The target is the hydrogenase maturation factor HypA: MHEISLMAEVIQLVSEDAKLKGINKIEKIELTVGDLSNVLHDALELAFIYFKEEGLVSENATLHINREKASALCMTCKNIFEPDYRIAFCPECKTPSSRMISGESFMVNSYEGSE

The starting design is a 93-residue minibinder: NKERREKKREDVELNLRFIVRRARIARRTAKEEGLDSPETDRAIKESVEKSVRKVVGQVKDEVKEDKEFVKRRYKEILKEFGIEHVVDEVLDQ

Predicted structure:
């Protein structure tokens, strides 16, 4: 459900932009998906295939997902580390006093198309 | 070159429109679930600001002589959330 709805939003936005630019077929969509976004890459790819079969993008269109690594800052010792989950235990202090720096994104970077 | 800079600006514009679209949906969802409040709206706005700073920062070195044109286009997209100032803050540093 969530990944299908997200992919629909992406394709709708990309298609609207493409239409304004005279691009008739979407051939590639590039996304950034953070480790902490609660978005499953495999589910996104399945959703893309579903919409490709429905003809909303080119038959040969590709989806490229750039991973945004999770990182956190320990508010106690200022160490920057890769958290396991949204509960960020500092590996140096062994405390949960951390703030997320990156990894929560879901973004549309770019797309390519043909006339 | 000129074409690469223009495409990068357009990609940022696309990304900004996506960010705003997602935030609009978040506001609507909060209202539908009875969770709309000043605190919730502030949280949505803060999240949008964080994403906008990251995305606009990508073109900081790509806007020189046409900076004011680019600012106007990005501000128009962000007007709905009242965060046009973020564009100035990022691009004027």
């Amino acid at each position: 459900m969530h990944e299908i709805s997200l992919m629909a939003e992406v394709i709708q936005l990309v298609s609207e932009d493409a239409k304004l630019k005279g691009i008739n077929k979407i051939e590639k969509i590039e996304l950034t998906v953070g480790d902490l976004s609660n978005v499953l890459h495999d589910a996104l790819e399945l959703a893309f295939i579903y919409f490709k079969e429905e003809g909303l993008v080119s038959e040969n269109a590709t989806l490229h997902i750039n991973r945004e690594k999770a990182s956190a800052l320990c508010m106690t010792c200022k160490n920057i580390f890769e958290p396991d989950y949204r509960i960020a235990f500092c590996p140096e202090c062994k405390t949960p006093s951390s703030r997320m720096i990156s990894g929560e994104s879901f973004m549309v970077n770019s797309y390519e198309g043909s006339e | 070159n000129k074409e690469r800079r223009e495409k990068k600006r357009e990609d940022v514009e696309l990304n900004l429109r996506f960010i705003v679209r997602r935030a609009r949906i978040a506001r609507r969802t909060a209202k539908e679930e009875g969770l709309d409040s000043p605190e919730t709206d502030r949280a949505i706005k803060e999240s949008v600001e964080k994403s906008v700073r990251k995305v606009v920062g990508q073109v900081k070195d790509e806007v020189k002589e046409d900076k004011e044109f680019v600012k106007r286009r990005y501000k128009e997209i962000l007007k709905e959330f009242g965060i046009e100032h973020v564009v100035d803050e990022v691009l004027d540093q």

The site on HypA pairs a helix, carrying Leu6, Val10 and Leu13, with a strand, carrying Phe106, Met107 and Val108. Charged target residues, including Glu9, Lys21, Glu68 and Glu104, border this nonpolar patch. The binder's first helix lies across it, and its second helix meets the strand side. All structures here, and all verdicts on how a replacement affects binding, come from computation rather than measurement.

What happens with Arg22Asn, when the binder's Arg22, in the first helix, forms a salt bridge with target Glu9?

Result: The mutant is expected to be a far weaker binder, and it has no reliable modelled position on HypA. Asparagine is probably too short to reach arginine's partners, and it lacks the charge.

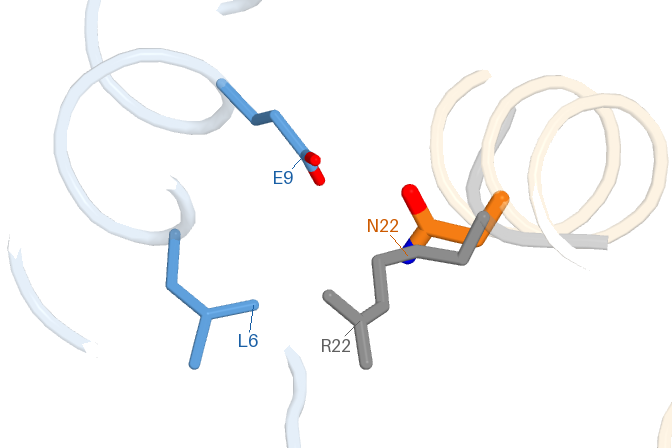
Arg22Asn laid onto the earlier pose, with the old side chain gray, the new one orange, and target Leu6 and Glu9 blue. The close-ups each come from a single predicted structure, whose polar contacts are dashed; the text goes by what most predictions agree on, which may be fewer bonds.

In the same helix, Phe18 rests against target Glu9, Val10, Leu13, Phe106 and Val108. How does Phe18Glu fare?

Result: It is predicted to diminish binding sharply. The new contacts are uncertain, but a negative charge likely suits neither the nonpolar patch nor nearby Glu9.

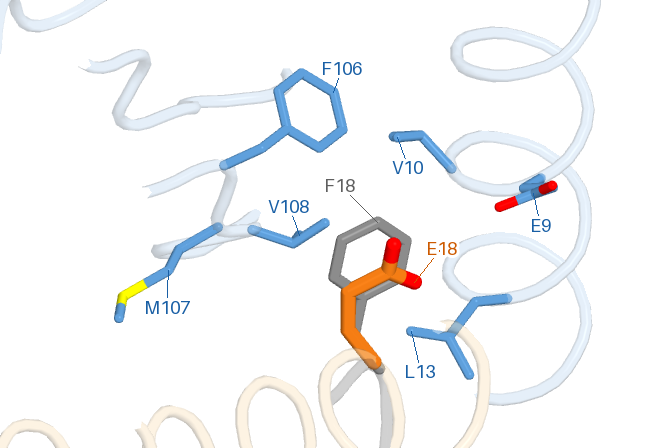
Phe18Glu on the earlier pose, with target Glu9, Val10, Leu13, Phe106, Met107 and Val108.

What does Glu10Phe do to the binder, whose first-helix Glu10 pairs with target Lys21?

Result: A much weaker binder is expected, with no dependable docking. An aromatic ring cannot form the salt bridge, which may explain the loss.

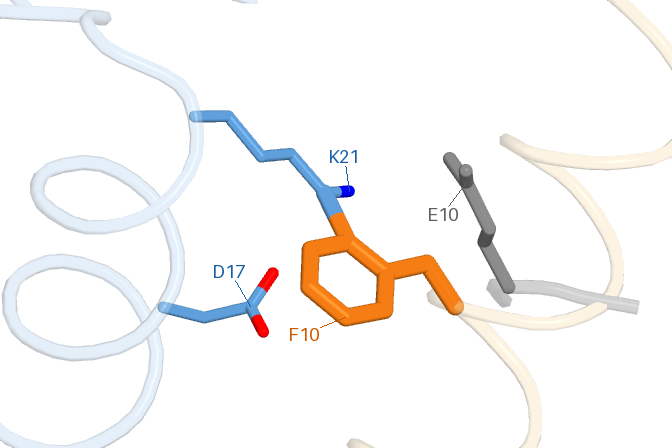
Glu10Phe beside target Asp17 and Lys21.

On the second helix, Lys50 forms a salt bridge with target Glu104, and Ser51 grazes target Met107. What follows from Lys50Asn with Ser51Val?

Result: The pair is predicted to diminish binding and leaves the placement unclear. Losing the charge pair could matter, but so could the branched valine.

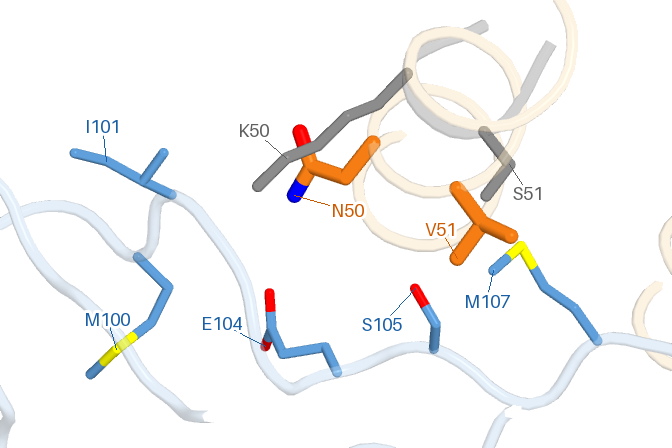
Lys50Asn and Ser51Val with target Met100, Glu104, Ser105 and Met107.

What about Glu10Gly with Leu14Lys, where Glu10 pairs with target Lys21 and Leu14, a helical turn along, lies against target Leu13, Asp17 and Tyr111?

Result: This is expected to be a far weaker binder, so the starting design remains the best design so far. No clear complex emerges. Glycine may loosen the helix as well as forfeit the salt bridge, and lysine may sit poorly against Leu13.

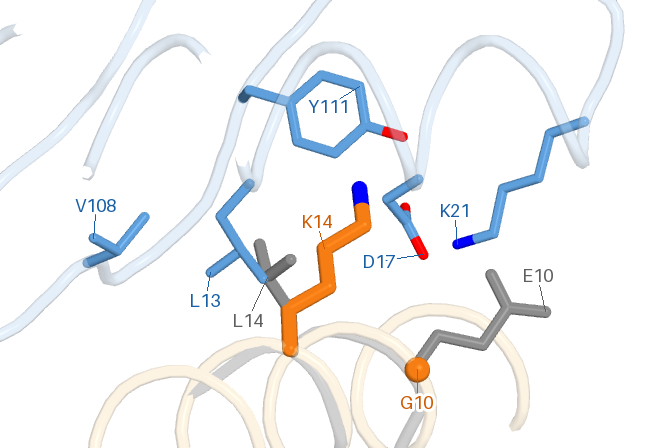
Leu14Lys and Glu10Gly on the earlier pose, with target Leu13, Asp17, Lys21, Val108 and Tyr111.

How does Phe18Leu compare, replacing the ring that lies between the target's helix and strand with a smaller nonpolar side chain?

Result: It is predicted to boost binding greatly, and this mutant becomes the best design so far, on which the next mutants are built. Leu18 nestles against target Leu13, Phe106 and Met107. Elsewhere, binder Leu14 gains contact with target Val108, Arg17 with Leu13, and Arg21 with Glu9, while binder Asp11, Leu14 and Val55 draw back from target Ser110, Tyr111 and Met107, respectively. Leucine plausibly lets the helix seat better while keeping the nonpolar character that glutamate lacks.

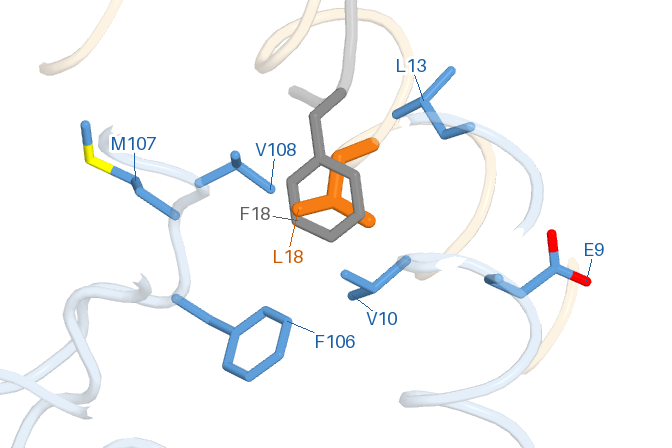
Phe18Leu among target Glu9, Val10, Leu13, Phe106, Met107 and Val108.

Farther along the first helix, Ile25 touches target Ser5 and Glu9. What does Ile25Arg bring?

Result: The mutant is expected to be a weaker binder. Arg25 makes a salt bridge with Glu9 and binder Leu14 regains target Tyr111, but binder Arg21 loses its packing against Glu9 and its hydrogen bond to target Gln12. The arginines may compete for the same spot, so a new salt bridge need not be a net gain.

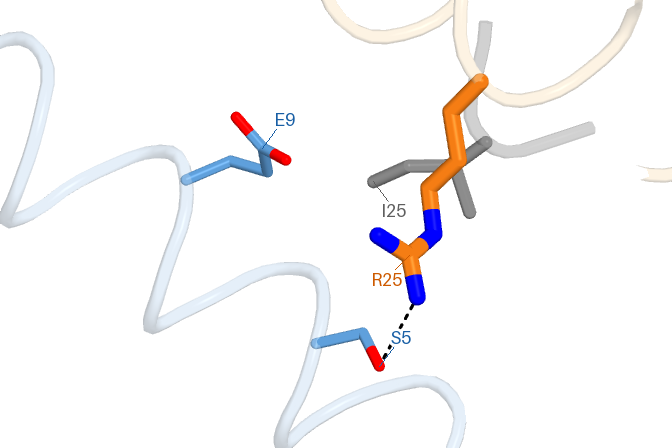
Ile25Arg beside target Ser5 and Glu9.

Binder Leu18 meets target Leu13, Phe106 and Met107, and Arg22 now leans on target Leu6 and Phe106. What is the effect of Leu18Pro with Arg22Met?

Result: Binding is predicted to diminish steeply, and the arrangement is unresolved. Proline probably disrupts the helix, though the loss of arginine may contribute.

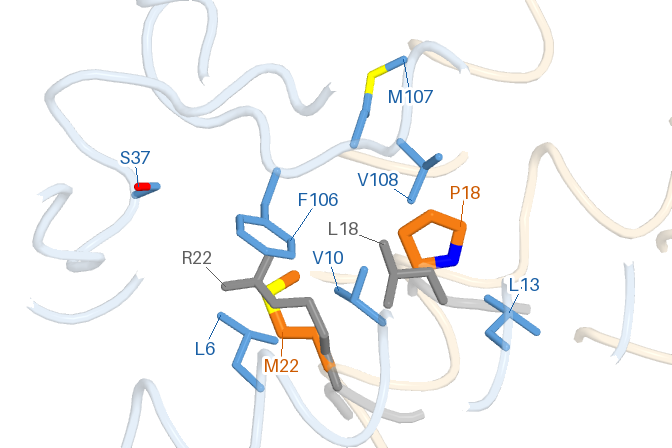
Leu18Pro and Arg22Met on the earlier pose, with target Leu6, Leu13, Ser37, Phe106 and Met107.

In the second helix, Lys54 pairs with target Glu68 and hydrogen-bonds to Ser105, while Gln58 skims target Met107. Where do Lys54Asp and Gln58Arg lead?

Result: Predicted binding is essentially unchanged, and neither replacement is kept. Asp54 only brushes Ser105, while Arg58 settles against Met107. Either the lysine's contacts matter little or the new packing offsets their loss.

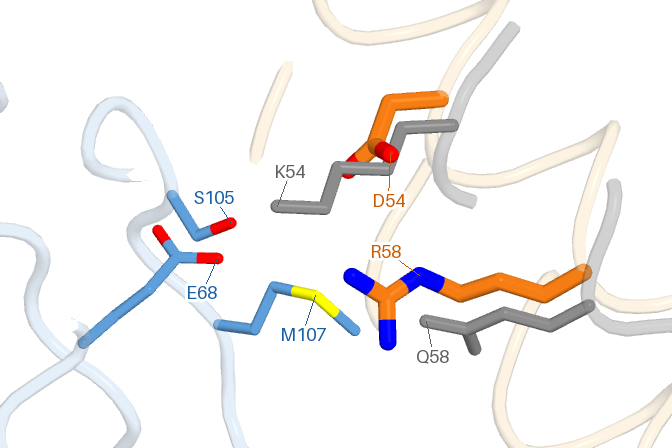
Lys54Asp and Gln58Arg with target Glu68, Ser105 and Met107.

What if Ile25Phe puts a ring where the binder's isoleucine meets target Ser5 and Glu9?

Result: A weaker binder is expected. Phe25 keeps the contact with Ser5 but not Glu9, and binder Leu14 again reaches target Tyr111. Together with Ile25Arg, this suggests that larger side chains fit poorly here.

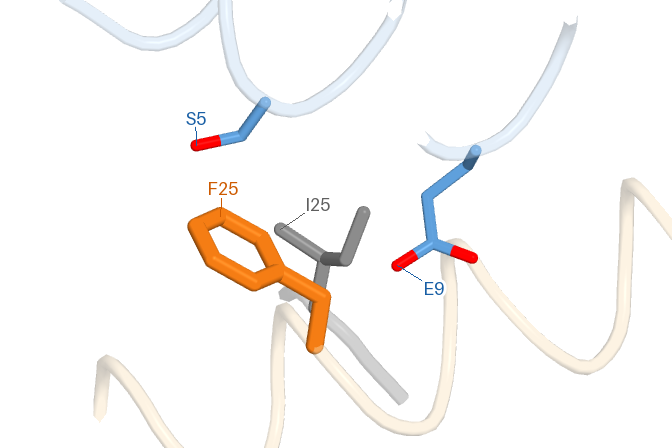
Ile25Phe beside target Ser5 and Glu9.

Binder Leu14 contacts target Leu13, Asp17 and Val108, and Arg22 contacts target Leu6 and Phe106. How do Leu14Tyr and Arg22Glu fare together?

Result: They are predicted to diminish binding severely, with no trustworthy fit. Glutamate may be repelled by target Glu9 and tyrosine may be too bulky, but their effects cannot be separated.

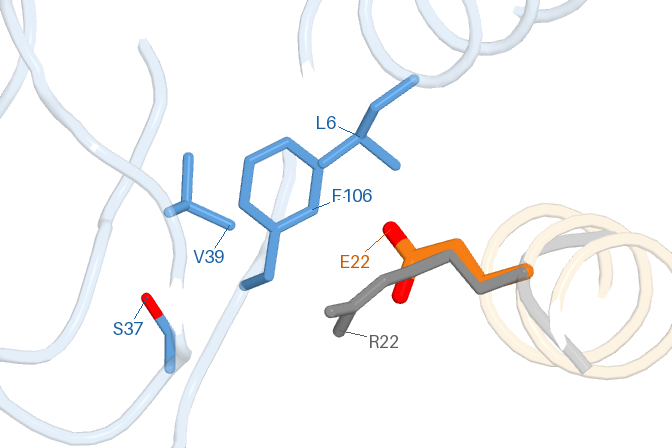
Arg22Glu on the earlier pose, with target Leu6, Ser37, Val39 and Phe106.

Asn15, in the first helix, sits against target Met107 and hydrogen-bonds to the backbone of Val108. What comes of Asn15His?

Result: This mutant is expected to be a much weaker binder, and its contacts cannot be assigned reliably. A strand backbone has little freedom to adjust, so the hydrogen bond probably depends on asparagine's exact reach and geometry.

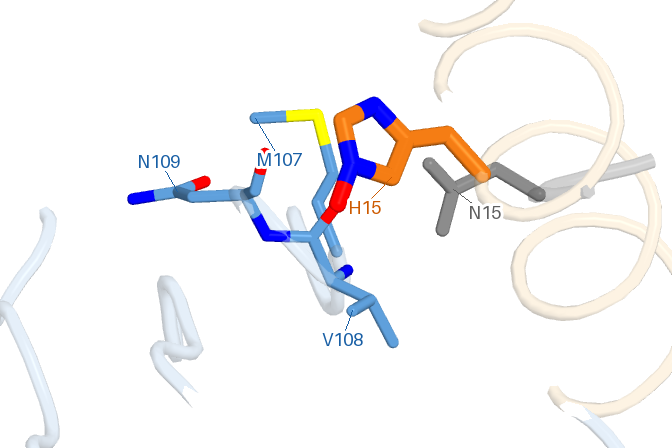
Asn15His with target Met107, Val108 and Asn109.

What happens when Arg17Pro joins Ile25Arg, given that binder Arg17 rests on target Leu13, and Ile25 on target Ser5 and Glu9?

Result: The combination is predicted to diminish binding greatly, leaving the docking in doubt. Ile25Arg alone costs less, which suggests added harm from proline within the first helix.

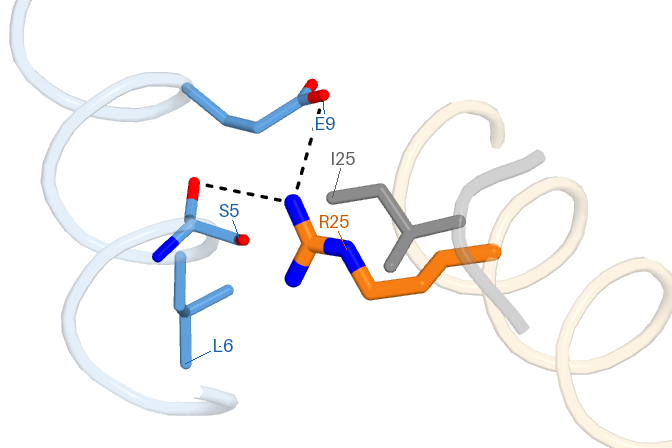
Ile25Arg with target Ser5, Leu6 and Glu9.

Binder Leu18 lies on target Leu13, Phe106 and Met107, and Lys50 pairs with target Glu104. What do Leu18Glu and Lys50Glu do?

Result: A far weaker binder is expected, without a settled orientation. As with Phe18Glu, charge in the nonpolar patch is a likely cause, and Glu50 may also repel Glu104.

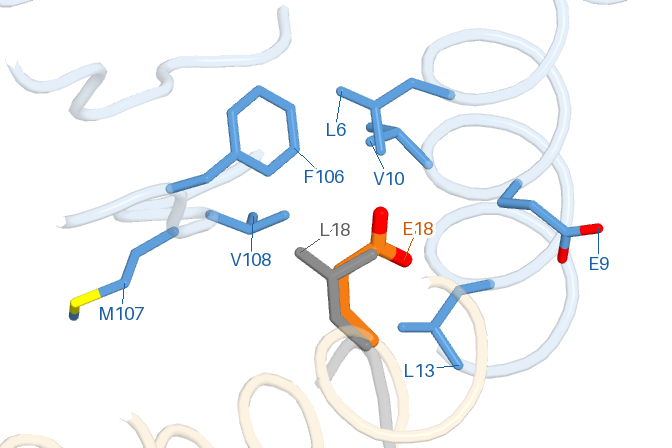
Leu18Glu on the earlier pose, with target Glu9, Val10, Leu13, Phe106 and Met107.

How about Asn15Met with Arg17Trp, where binder Asn15 bonds to the target's Val108 backbone and Arg17 touches target Leu13?

Result: These replacements are predicted to diminish binding drastically, and no convincing complex forms in the model. Methionine cannot reproduce the amide's hydrogen bond, which may be explanation enough, although tryptophan's bulk could contribute.

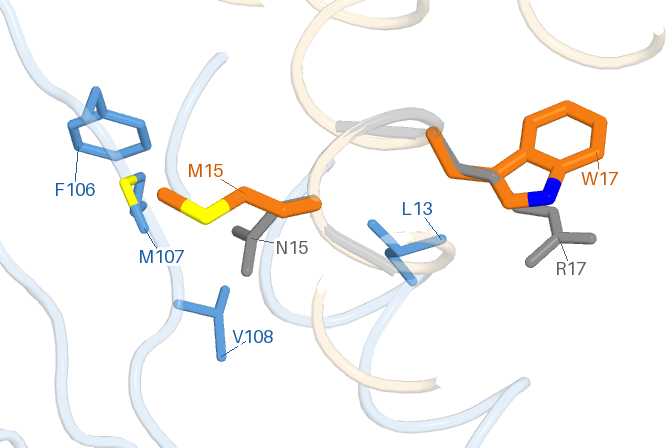
Asn15Met and Arg17Trp on the earlier pose, with target Leu13, Phe106, Met107 and Val108.

Binder Asn15 engages target Met107 and Val108, whereas Arg24, on the same helix, has no lasting target contact. What follows from Asn15Tyr with Arg24Lys?

Result: The mutant is expected to be a much weaker binder, of uncertain placement. Tyrosine is the likelier cause, given the other replacements of Asn15, but it is not tested alone.

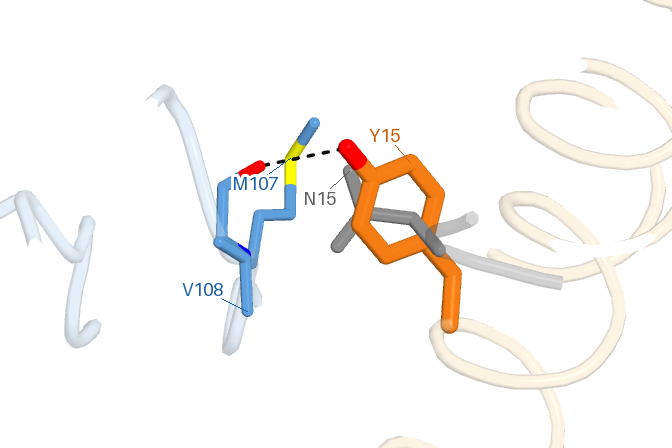
Asn15Tyr beside target Met107 and Val108.

Ile19, in the first helix, makes no consistent contact with HypA, and Val55, in the second, just brushes target Met107. What do Ile19Ala and Val55Ile do together?

Result: They are predicted to boost binding, and both are kept. Ala19 still has no regular target partner and Ile55 still only grazes Met107, but binder Arg22 gains a hydrogen bond to the backbone of target Ser37. The replaced residues' own contacts do not explain the gain. A subtle repacking of the helices is possible, and neither replacement can be credited alone.

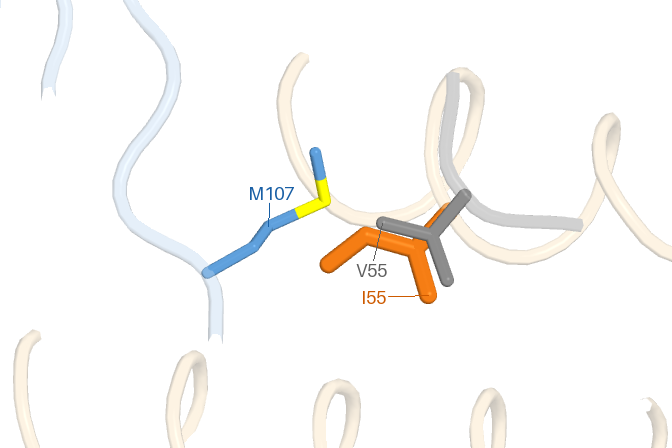
Val55Ile beside target Met107.

The best design overall carries Phe18Leu, Ile19Ala and Val55Ile, and is expected to be a far stronger binder than the start: NKERREKKREDVELNLRLAVRRARIARRTAKEEGLDSPETDRAIKESVEKSVRKIVGQVKDEVKEDKEFVKRRYKEILKEFGIEHVVDEVLDQ

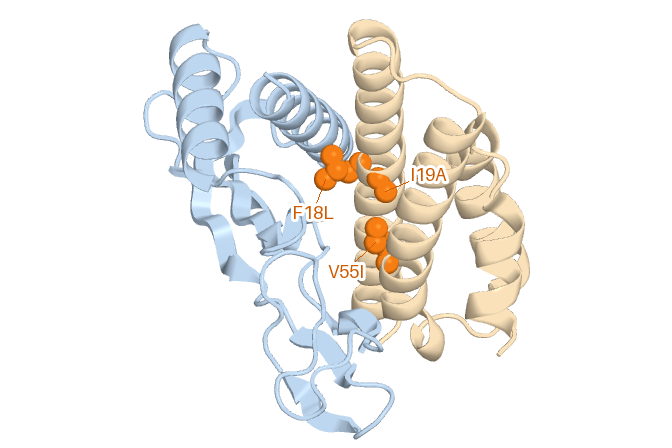
The whole final complex, with HypA pale blue, the binder pale orange, and side chains that differ from the start as orange spheres.

The predictions favor a binder whose first helix carries most of the interface. At its center, they favor leucine over phenylalanine or glutamate at position 18, against target Val10, Leu13, Phe106 and Met107. Leu14 extends this nonpolar contact to target Leu13 and Val108, and Asn15 supplies a hydrogen bond to the Val108 backbone. Arginine suits position 22, reaching target Leu6, Ser37 and Phe106, and compact isoleucine suits position 25. Ala19 and Ile55 are favored as a pair.

Around the rim, the confidently modelled final interface has complementary charges: binder Glu10 with target Lys21, Arg21 with Glu9, Lys50 with Glu104, and Lys54 with Glu68, though Lys54 appears replaceable when Arg58 is present. The predictions argue against acidic residues at positions 18 and 22, proline within the first helix, larger side chains at 15 and 25, and giving up the charge at position 10.